# Editing a minibinder against the enamine deaminase RidA

The surface this binder covers on RidA, an enamine deaminase from Pseudomonadota, centers on a helical stretch rich in alanine and glycine. Such small residues leave room for large side chains to lie against the backbone, while arginine, lysine and glutamate nearby offer charged partners.

Target sequence: MSDIHYQAVLPEGWQRPRGFSHGVVAQGSKLLRIAGQIGSKPDAHGVEAGLDFGQQWERALGNVVAVVRAAGGSASHLVALRVYVTRMDDFREHGAAIGAAWSTHLGKHFPAMTLVQVAGLLDAHATVEIEAEAVLA

Starting binder, 66 residues: DDDDPKYLVIAIVIKNGKKTVYRYLVWEEPDPEFSVPLEEWKRLGDGVYVKETKNIKTYLYIIPLN

Predicted structure:
């Protein structure tokens, strides 16, 4: 599959962000919307009780990439992530697991990103959910 | 060149007495304080940091790949 045109956007005079892009311009023929992914196994009905935040993060991010791949793309086609956590301290405290999963699934690719705490997620055990968008050729 | 990773990160995370080791590659020097504004990383040496929160202790080793 051919690559798309992909350009990170930084306003003049702004410092480069770490871990995300302020904006992304992408040119391709297809928009892929990716429903929120939780830390479930692909054939499971939800997240196992007691699954650690870092493990949930890695699975959720991996599931996002799996959807892109099923559509014929790769992680480099991701343009935006929206990350919903039930405890912001989970994100603050699990930087190593987050970084490791990022290196594995996205490498040096940093889409635009929102990270917010929500009052709850539909799954009883989920501590993270990742919504995403991609642009395909 | 710019496509090659620049650093190896080794993180040793201790949570509830359980130790987990992460090893991963990054393309820019990590900022240990990026995601933890309420807590401070303590620098133990060149590329060596420790952070302790209420529940988790993390040792971080940032190793350049020259």
């Amino acid at each position: 599959m051919s690559d798309i045109h992909y350009q990170a956007v930084l306003p003049e005079g702004w410092q480069r962000p770490r871990g995300f892009s302020h904006g992304v311009v992408a040119q391709g023929s297809k928009l892929l919307r990716i429903a929120g992914q939780i830390g479930s196994k692909p054939d499971a009905h939800g997240v196992e009780a007691g699954l650690d935040f870092g493990q949930q993060w890695e699975r959720a991010l991996g599931n996002v990439v799996a959807v892109v791949r099923a559509a014929g793309g790769s992680a480099s086609h991701l343009v935006a992530l929206r990350v919903y956590v039930t405890r912001m301290d989970d994100f603050r405290e699990h930087g190593a697991a987050i970084g490791a999963a990022w290196s594995t699934h996205l490498g040096k690719h940093f889409p635009a990103m929102t990270l917010v705490q929500v009052a709850g997620l539909l799954d009883a055990h989920a501590t993270v959910e990742i919504e995403a968008e991609a642009v395909l050729a | 060149d710019d496509d090659d990773p620049k650093y190896l990160v080794i993180a040793i995370v201790i949570k509830n007495g359980k130790k987990t080791v992460y090893r991963y590659l990054v393309w820019e020097e990590p900022d240990p304080e990026f995601s933890v504004p309420l807590e401070e990383w303590k620098r133990l040496g060149d590329g060596v940091y420790v952070k302790e929160t209420k529940n988790i202790k993390t040792y971080l080793y940032i190793i350049p790949l020259n």

At the start, binder Y22 and Y24, on the second strand, lie across the target's helical surface from A96 to S103. Binder loops reach out to target R16, R18, F91, R92, E93 and K108.

All structures and binding effects here are computed and would need testing at the bench. Each mutant is made from, and compared with, the incumbent, meaning the best design so far. Edits always refer to the binder.

## 1. E28Y/S35W

In the binder's long loop, E28 forms a salt bridge with target R16, and S35 rests against target F91. In the E28Y/S35W mutant, predicted recognition of the target is poorer than in the incumbent.

Y28 hydrogen bonds to target R16 and touches F110, while W35 spreads over target F91, M113 and L115. The added contact does not pay, perhaps because the loop accommodates these rings poorly. Neither edit is kept.

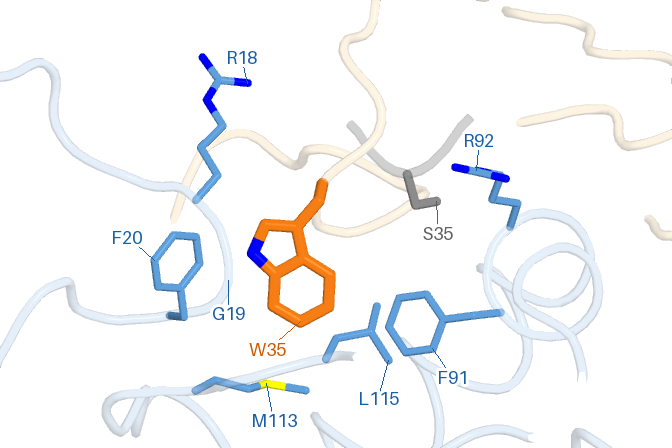
S35W near target F91, M113 and L115, with the old side chain gray, the new one orange and target residues blue. Each close-up shows one of several predicted models, with close polar atoms joined by dashes; a bond that most other predictions lack is treated as absent in the text.

## 2. Y22V/T53E

Binder Y22 covers target A96, A97 and A100, and loop residue T53 grazes target E93. Y22V/T53E versus the incumbent: far weaker, by prediction.

The mutant cannot be placed reliably on the target. Valine may be too short to cover the alanines, and glutamate may repel target E93. The starting design stays.

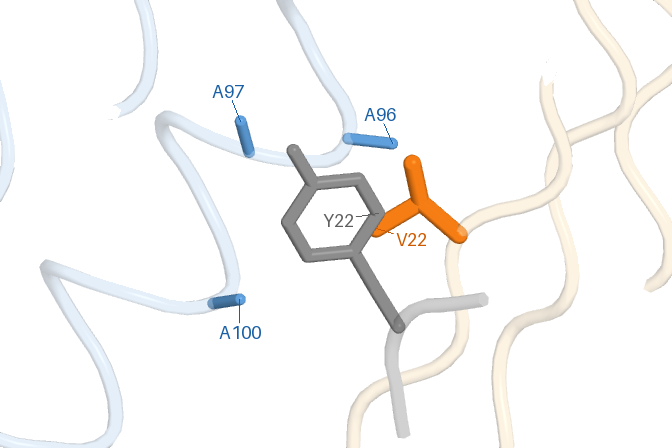
Y22V beside target A96, A97 and A100.

## 3. E28I/V36A

These loop edits replace E28, the partner of target R16, and V36, which leans on target R92. In the presence of E28I/V36A, modelled binding appears greatly diminished.

No dependable bound arrangement emerges, so the cost of removing a charge cannot be separated from that of trimming a nonpolar contact. Both edits are dropped.

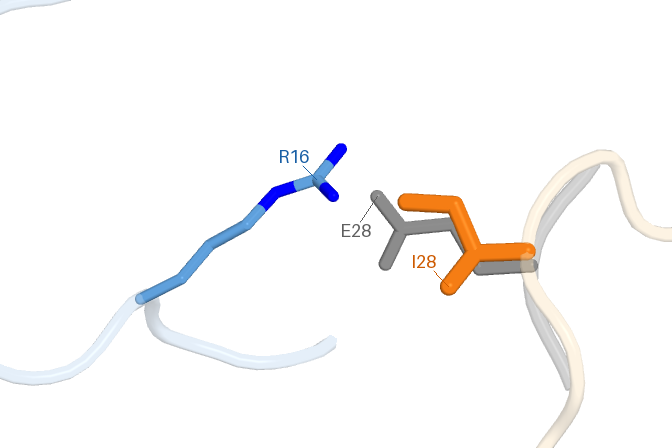
E28I beside target R16.

## 4. L25P/K51W

L25, on the second strand, makes a backbone hydrogen bond to target S103. K51, on the fourth, bonds to the backbone of target R92. Under L25P/K51W, the interface is expected to become stronger, and this mutant becomes the incumbent.

P25 keeps the backbone bond, and W51 lies against target E93. Elsewhere, binder F34 meets target G99, while binder S35 touches target R92 and binder E40 forms a salt bridge with it. Proline may stiffen the strand and tryptophan may supply a broad packing face, but their shares are unknown.

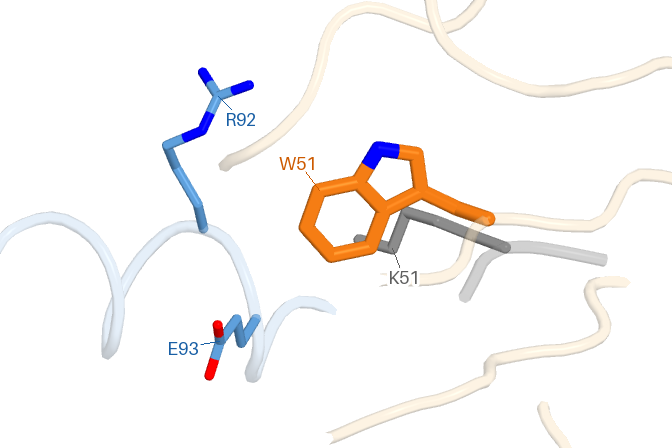
K51W beside target R92 and E93.

## 5. T53S/I56V

Loop residues T53 and I56 both press against target E93, with T53 now hydrogen bonding to it. Each edit removes a methyl group. The computed call on T53S/I56V is favorable, and both edits carry forward.

S53 and V56 preserve those interactions. Binder E29 gains a backbone hydrogen bond to target R18, but binder K15 loses its salt bridge with target D52, and binder F34 leaves target G99 and W102. These contacts do not clearly explain the gain.

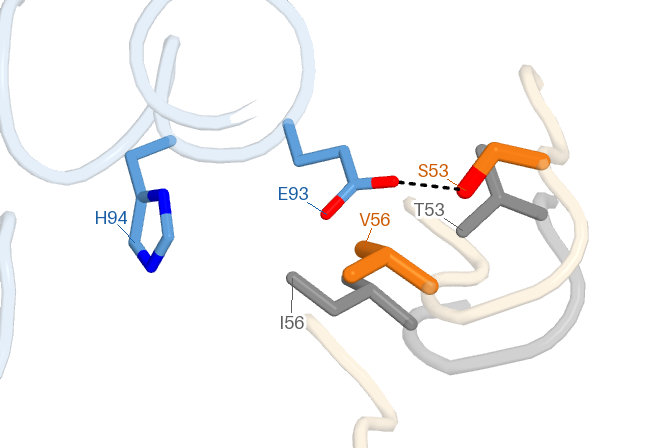
T53S and I56V beside target E93 and H94.

## 6. P30E/E33G

In the long loop, P30 only brushes target R18, and E33 has no lasting target contact. My read on the prediction for P30E/E33G: probably a gain in affinity. This mutant takes over as incumbent.

E30 lies along target R18 and forms a salt bridge with it, while G33 remains without a partner. Binder F34 regains target W102, and binder S35 bonds to the backbone of target F91. Binder E28 releases target R16, and binder E29 and D31 release target R18. The new charge pair plausibly helps, and glycine may let the loop settle.

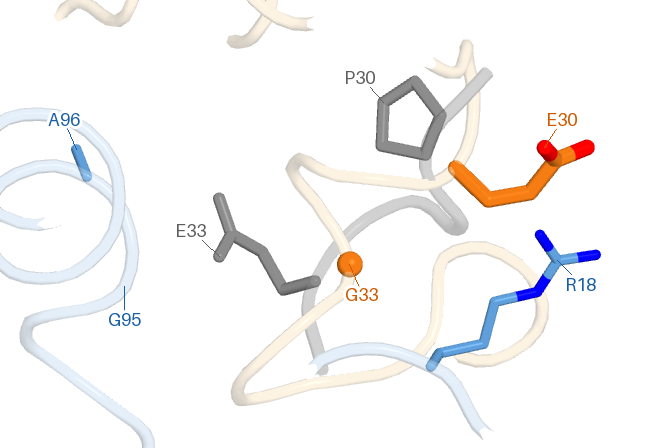
P30E and E33G with target R18, G95 and A96.

## 7. F34M/N55H

Loop residue F34 sits in a largely nonpolar pocket formed by target G19, F91, I98, W102 and M113. N55, in another loop, touches and hydrogen bonds to target E93. In the F34M/N55H mutant, predicted recognition is about equal to that of the incumbent, which stays.

M34 retains target G19, I98 and W102, and H55 keeps the hydrogen bond. Flexible, nonpolar methionine seems a passable substitute for the ring, unless the edits offset each other.

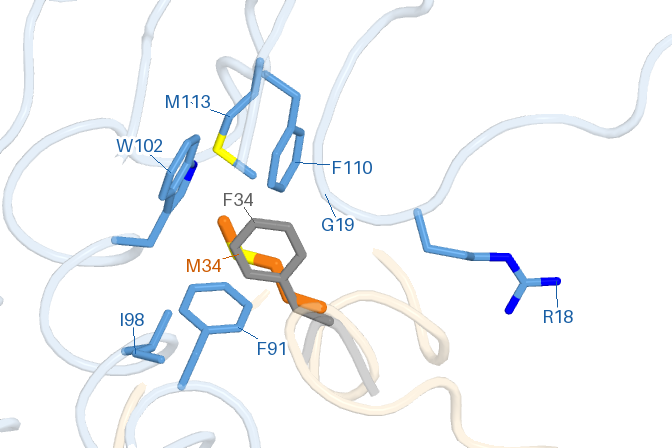
F34M among target G19, F91, I98, W102 and M113.

## 8. W27Q/F34L

Loop residue W27 lies against target G107 and K108, and F34 fills the pocket. W27Q/F34L versus the incumbent: computed to be far weaker.

Q27 holds only target K108, and L34 withdraws from the pocket to skim target G95. Binder P25 loses its bond to target S103, although binder E39 pairs with target R18. Removing both aromatic rings probably loosens neighboring anchors, and the mutant is set aside.

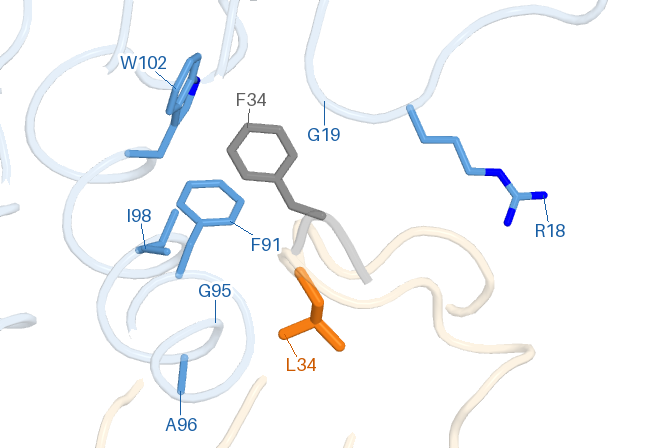
F34L with target F91, G95, I98 and W102.

## 9. Y22A/F34M

Y22 covers target A96 and A97 in the incumbent, and F34 occupies the pocket. With Y22A/F34M present, predicted binding appears sharply diminished.

The mutant has no trustworthy placement and is discarded. Because F34M was tolerated alongside N55H, suspicion falls on Y22A, whose methyl group cannot span the surface that a ring covers.

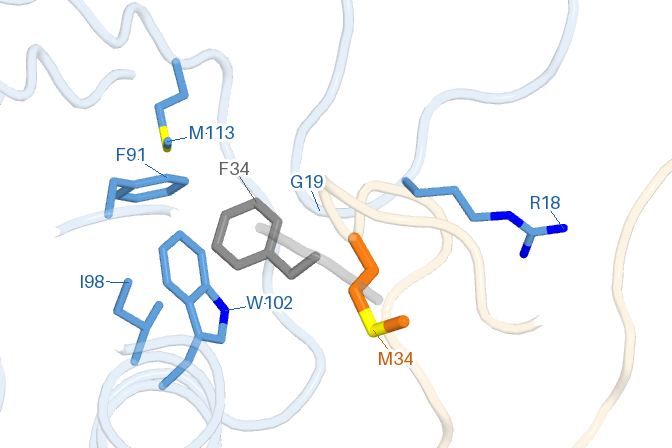
F34M laid onto the earlier design's pose, near target F91, I98 and W102.

## 10. Y24S/W27K

Strand residue Y24 lies over target G99, A100 and S103, and W27 meets target G107 and K108. Under Y24S/W27K, the interface is expected to become much weaker.

The bound geometry is too uncertain to read. Serine probably leaves the helical surface uncovered, and lysine could bring a like charge toward target K108. The incumbent stands.

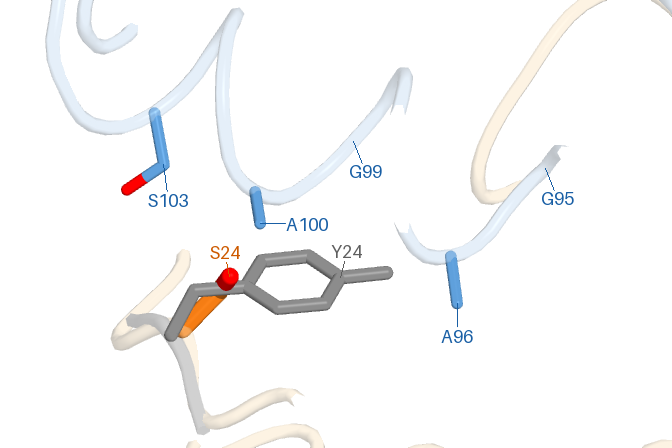
Y24S laid onto the earlier design's pose, near target G99, A100 and S103.

## 11. E30P/S35D

E30 pairs with target R18, while S35 touches target F91 and bonds to its backbone. Assessed for its effect on modelled binding, E30P/S35D is unfavorable and is not kept.

P30 scarcely reaches target R18. D35 still touches target F91 but bonds to the backbone of G95 instead. Binder E28 and E29 recover their earlier partners, yet binder F34 loses target I98 and W102. Both the missing bridge to target R18 and a less snug pocket could contribute.

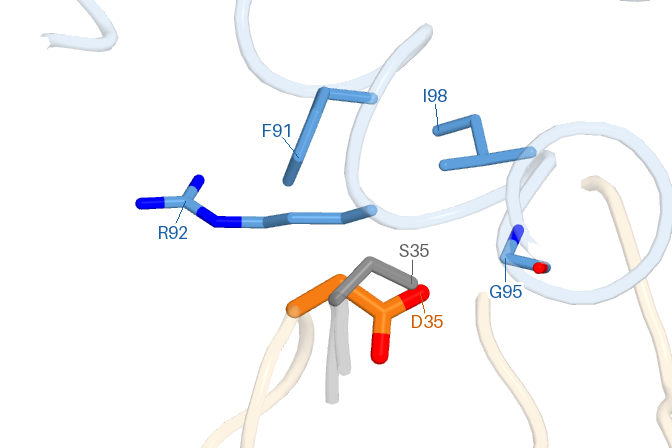
S35D with target F91, R92, G95 and I98.

## 12. Y22R/S53K

Y22 rests on target A96 and A97, and S53 hydrogen bonds to target E93. My read on Y22R/S53K: probably a large loss in predicted affinity, so the incumbent remains.

R22 still reaches both alanines, though they offer its charge no partner. K53 forms a salt bridge with target D89 but sits close to the positive R92. Binder K15 and N55 lose their hydrogen bonds to target H94 and E93, respectively. Poorly placed charges may outweigh the new pairing.

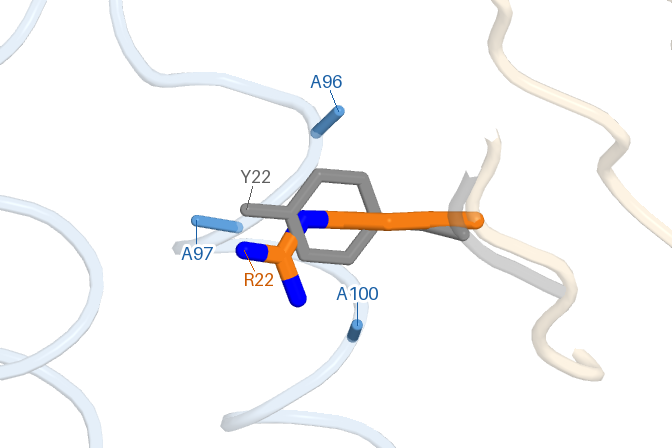
Y22R beside target A96, A97 and A100.

## 13. K15H/S35Y

K15, on the first strand, hydrogen bonds to target H94, and S35 to the backbone of target F91. In the K15H/S35Y mutant, computed recognition is poorer than in the incumbent.

Both bonds give way to packing, H15 against target H94 and Y35 against target F91 and M113. Binder F34 loses target M113, suggesting that a ring at position 35 competes with its neighbor. Neither edit is retained.

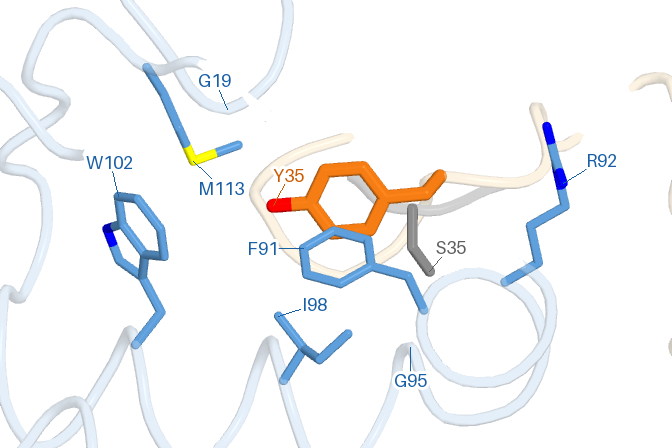
S35Y with target F91, W102 and M113.

## 14. Y24F/V56K

Y24 covers target G99, A100 and S103, while V56 leans on target E93. Y24F/V56K versus the incumbent: weaker in the prediction, and not adopted.

F24 covers the same residues as tyrosine. K56 bonds to the backbone of target E93, but binder W51 loses target R92 and E93, and binder K15 loses its bond to target H94. This points toward disruption by the long lysine, without excluding a role for the missing hydroxyl.

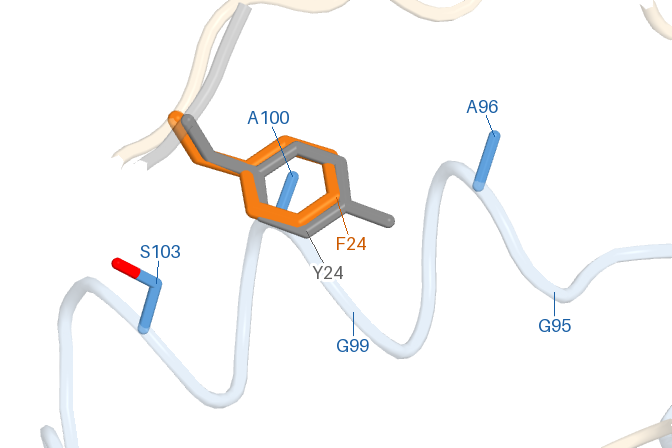
Y24F over target G99, A100 and S103.

## 15. F34P/S53T

F34 fills the pocket, and S53 touches and bonds to target E93. In the presence of F34P/S53T, modelled binding appears diminished.

P34 keeps target G19, I98 and W102 but misses F91 and M113, while T53 behaves like serine. Binder K15 and E40 lose their links to target H94 and R92. Methionine missed the same pocket residues without evident cost, so proline's backbone constraint or threonine's extra methyl may matter more. The incumbent holds.

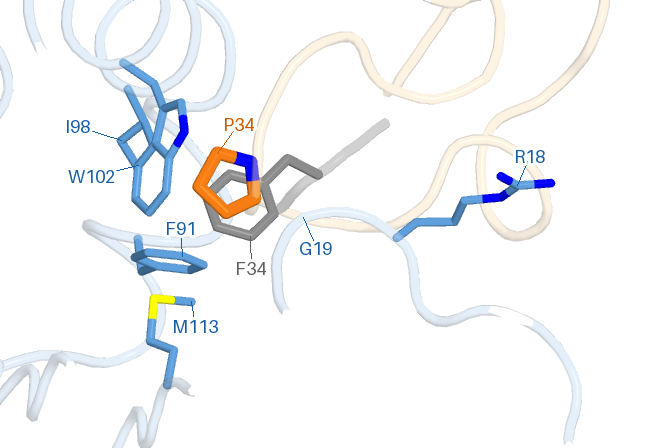
F34P among target G19, F91, I98, W102 and M113.

## 16. Y22D/Y24F

Together, these strand tyrosines cover target A96, A97, G99, A100 and S103. For predicted binding, the call on Y22D/Y24F is unfavorable.

F24 again preserves the ring's contacts, but D22 hardly reaches target A96 and A97. A short, charged side chain is probably a poor match for their methyl groups, although Y24F may share the cost. Both edits are left behind.

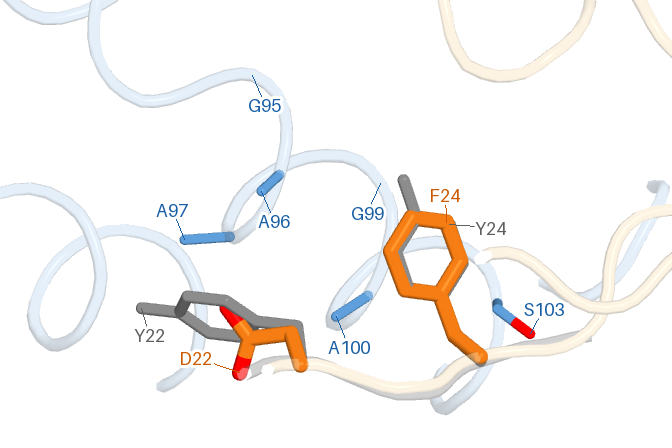
Y22D and Y24F with target A96, A97, G99, A100 and S103.

## 17. D3L/E30R

D3, near the binder's N terminus, forms a salt bridge with target K108, as E30 does with target R18. My read on D3L/E30R: probably a loss in computed affinity.

L3 only skims target K108, and R30 puts a positive charge against target R18. Binder F34 also loses target G19, I98 and W102. A restored bridge from binder E28 to target R16 apparently cannot compensate, and the incumbent is unchanged.

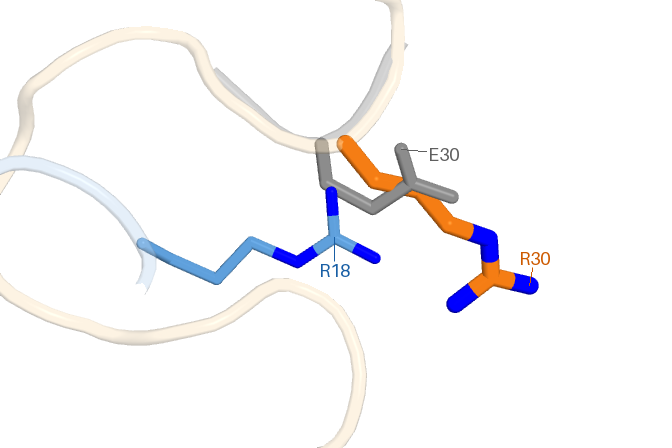
E30R beside target R18.

## 18. N55D/V56R

N55 and V56 both touch target E93, and N55 also hydrogen bonds to it. Under N55D/V56R, the interface is predicted to become weaker, so neither edit is kept.

D55 places a negative charge beside target E93. R56 touches that glutamate and bonds to target H94, while binder K15 and S53 lose their hydrogen bonds to the same residues. Repulsion and crowding may both disturb this polar cluster.

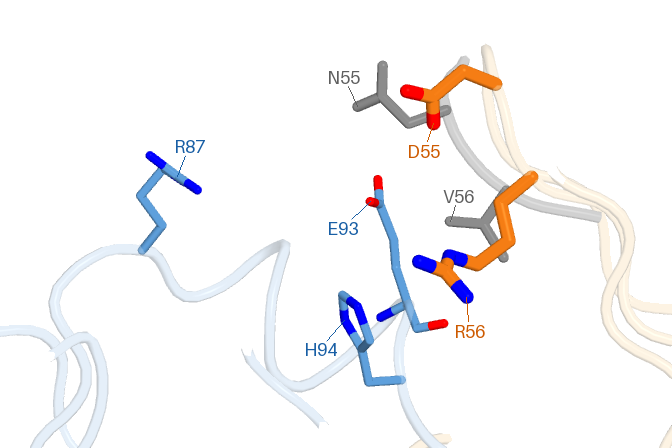
N55D and V56R with target R87, E93 and H94.

## The resulting design and the target's preferences

The best design overall is mutant 6, carrying L25P/P30E/E33G/K51W/T53S/I56V. It is predicted to bind far better than the start, and its interface is modelled with confidence.

Final binder: DDDDPKYLVIAIVIKNGKKTVYRYPVWEEEDPGFSVPLEEWKRLGDGVYVWESKNVKTYLYIIPLN

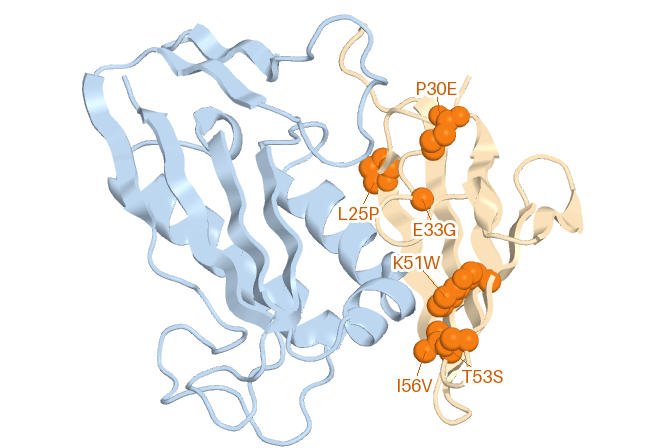
The final complex, with the target pale blue, the binder pale orange and side chains that differ from the start as orange spheres.

Because edits came in pairs, preferences at single positions are inferences. The predictions favor aromatic side chains at binder positions 22 and 24 over the target's small helical residues, and tryptophan at 27 against target G107 and K108. Binder position 34 suits a sizable nonpolar side chain, phenylalanine or possibly methionine, reaching target I98 and W102. Next to it, a small serine at 35 can bond to the target backbone. Binder P25 and G33 may help by shaping the chain.

Around this core, the predictions favor acidic binder residues at 3, 30 and 40, facing target K108, R18 and R92. Target E93 is best surrounded by neutral partners, with binder W51 and V56 for packing and S53 and N55 for hydrogen bonds, while binder K15 bonds to target H94.

They disfavor replacing the aromatic anchors with small or charged residues, bulky rings at binder position 35, long positive side chains at 53 or 56, and like charges beside target R18 or E93. A new contact is most promising when it leaves these anchors and bonds in place.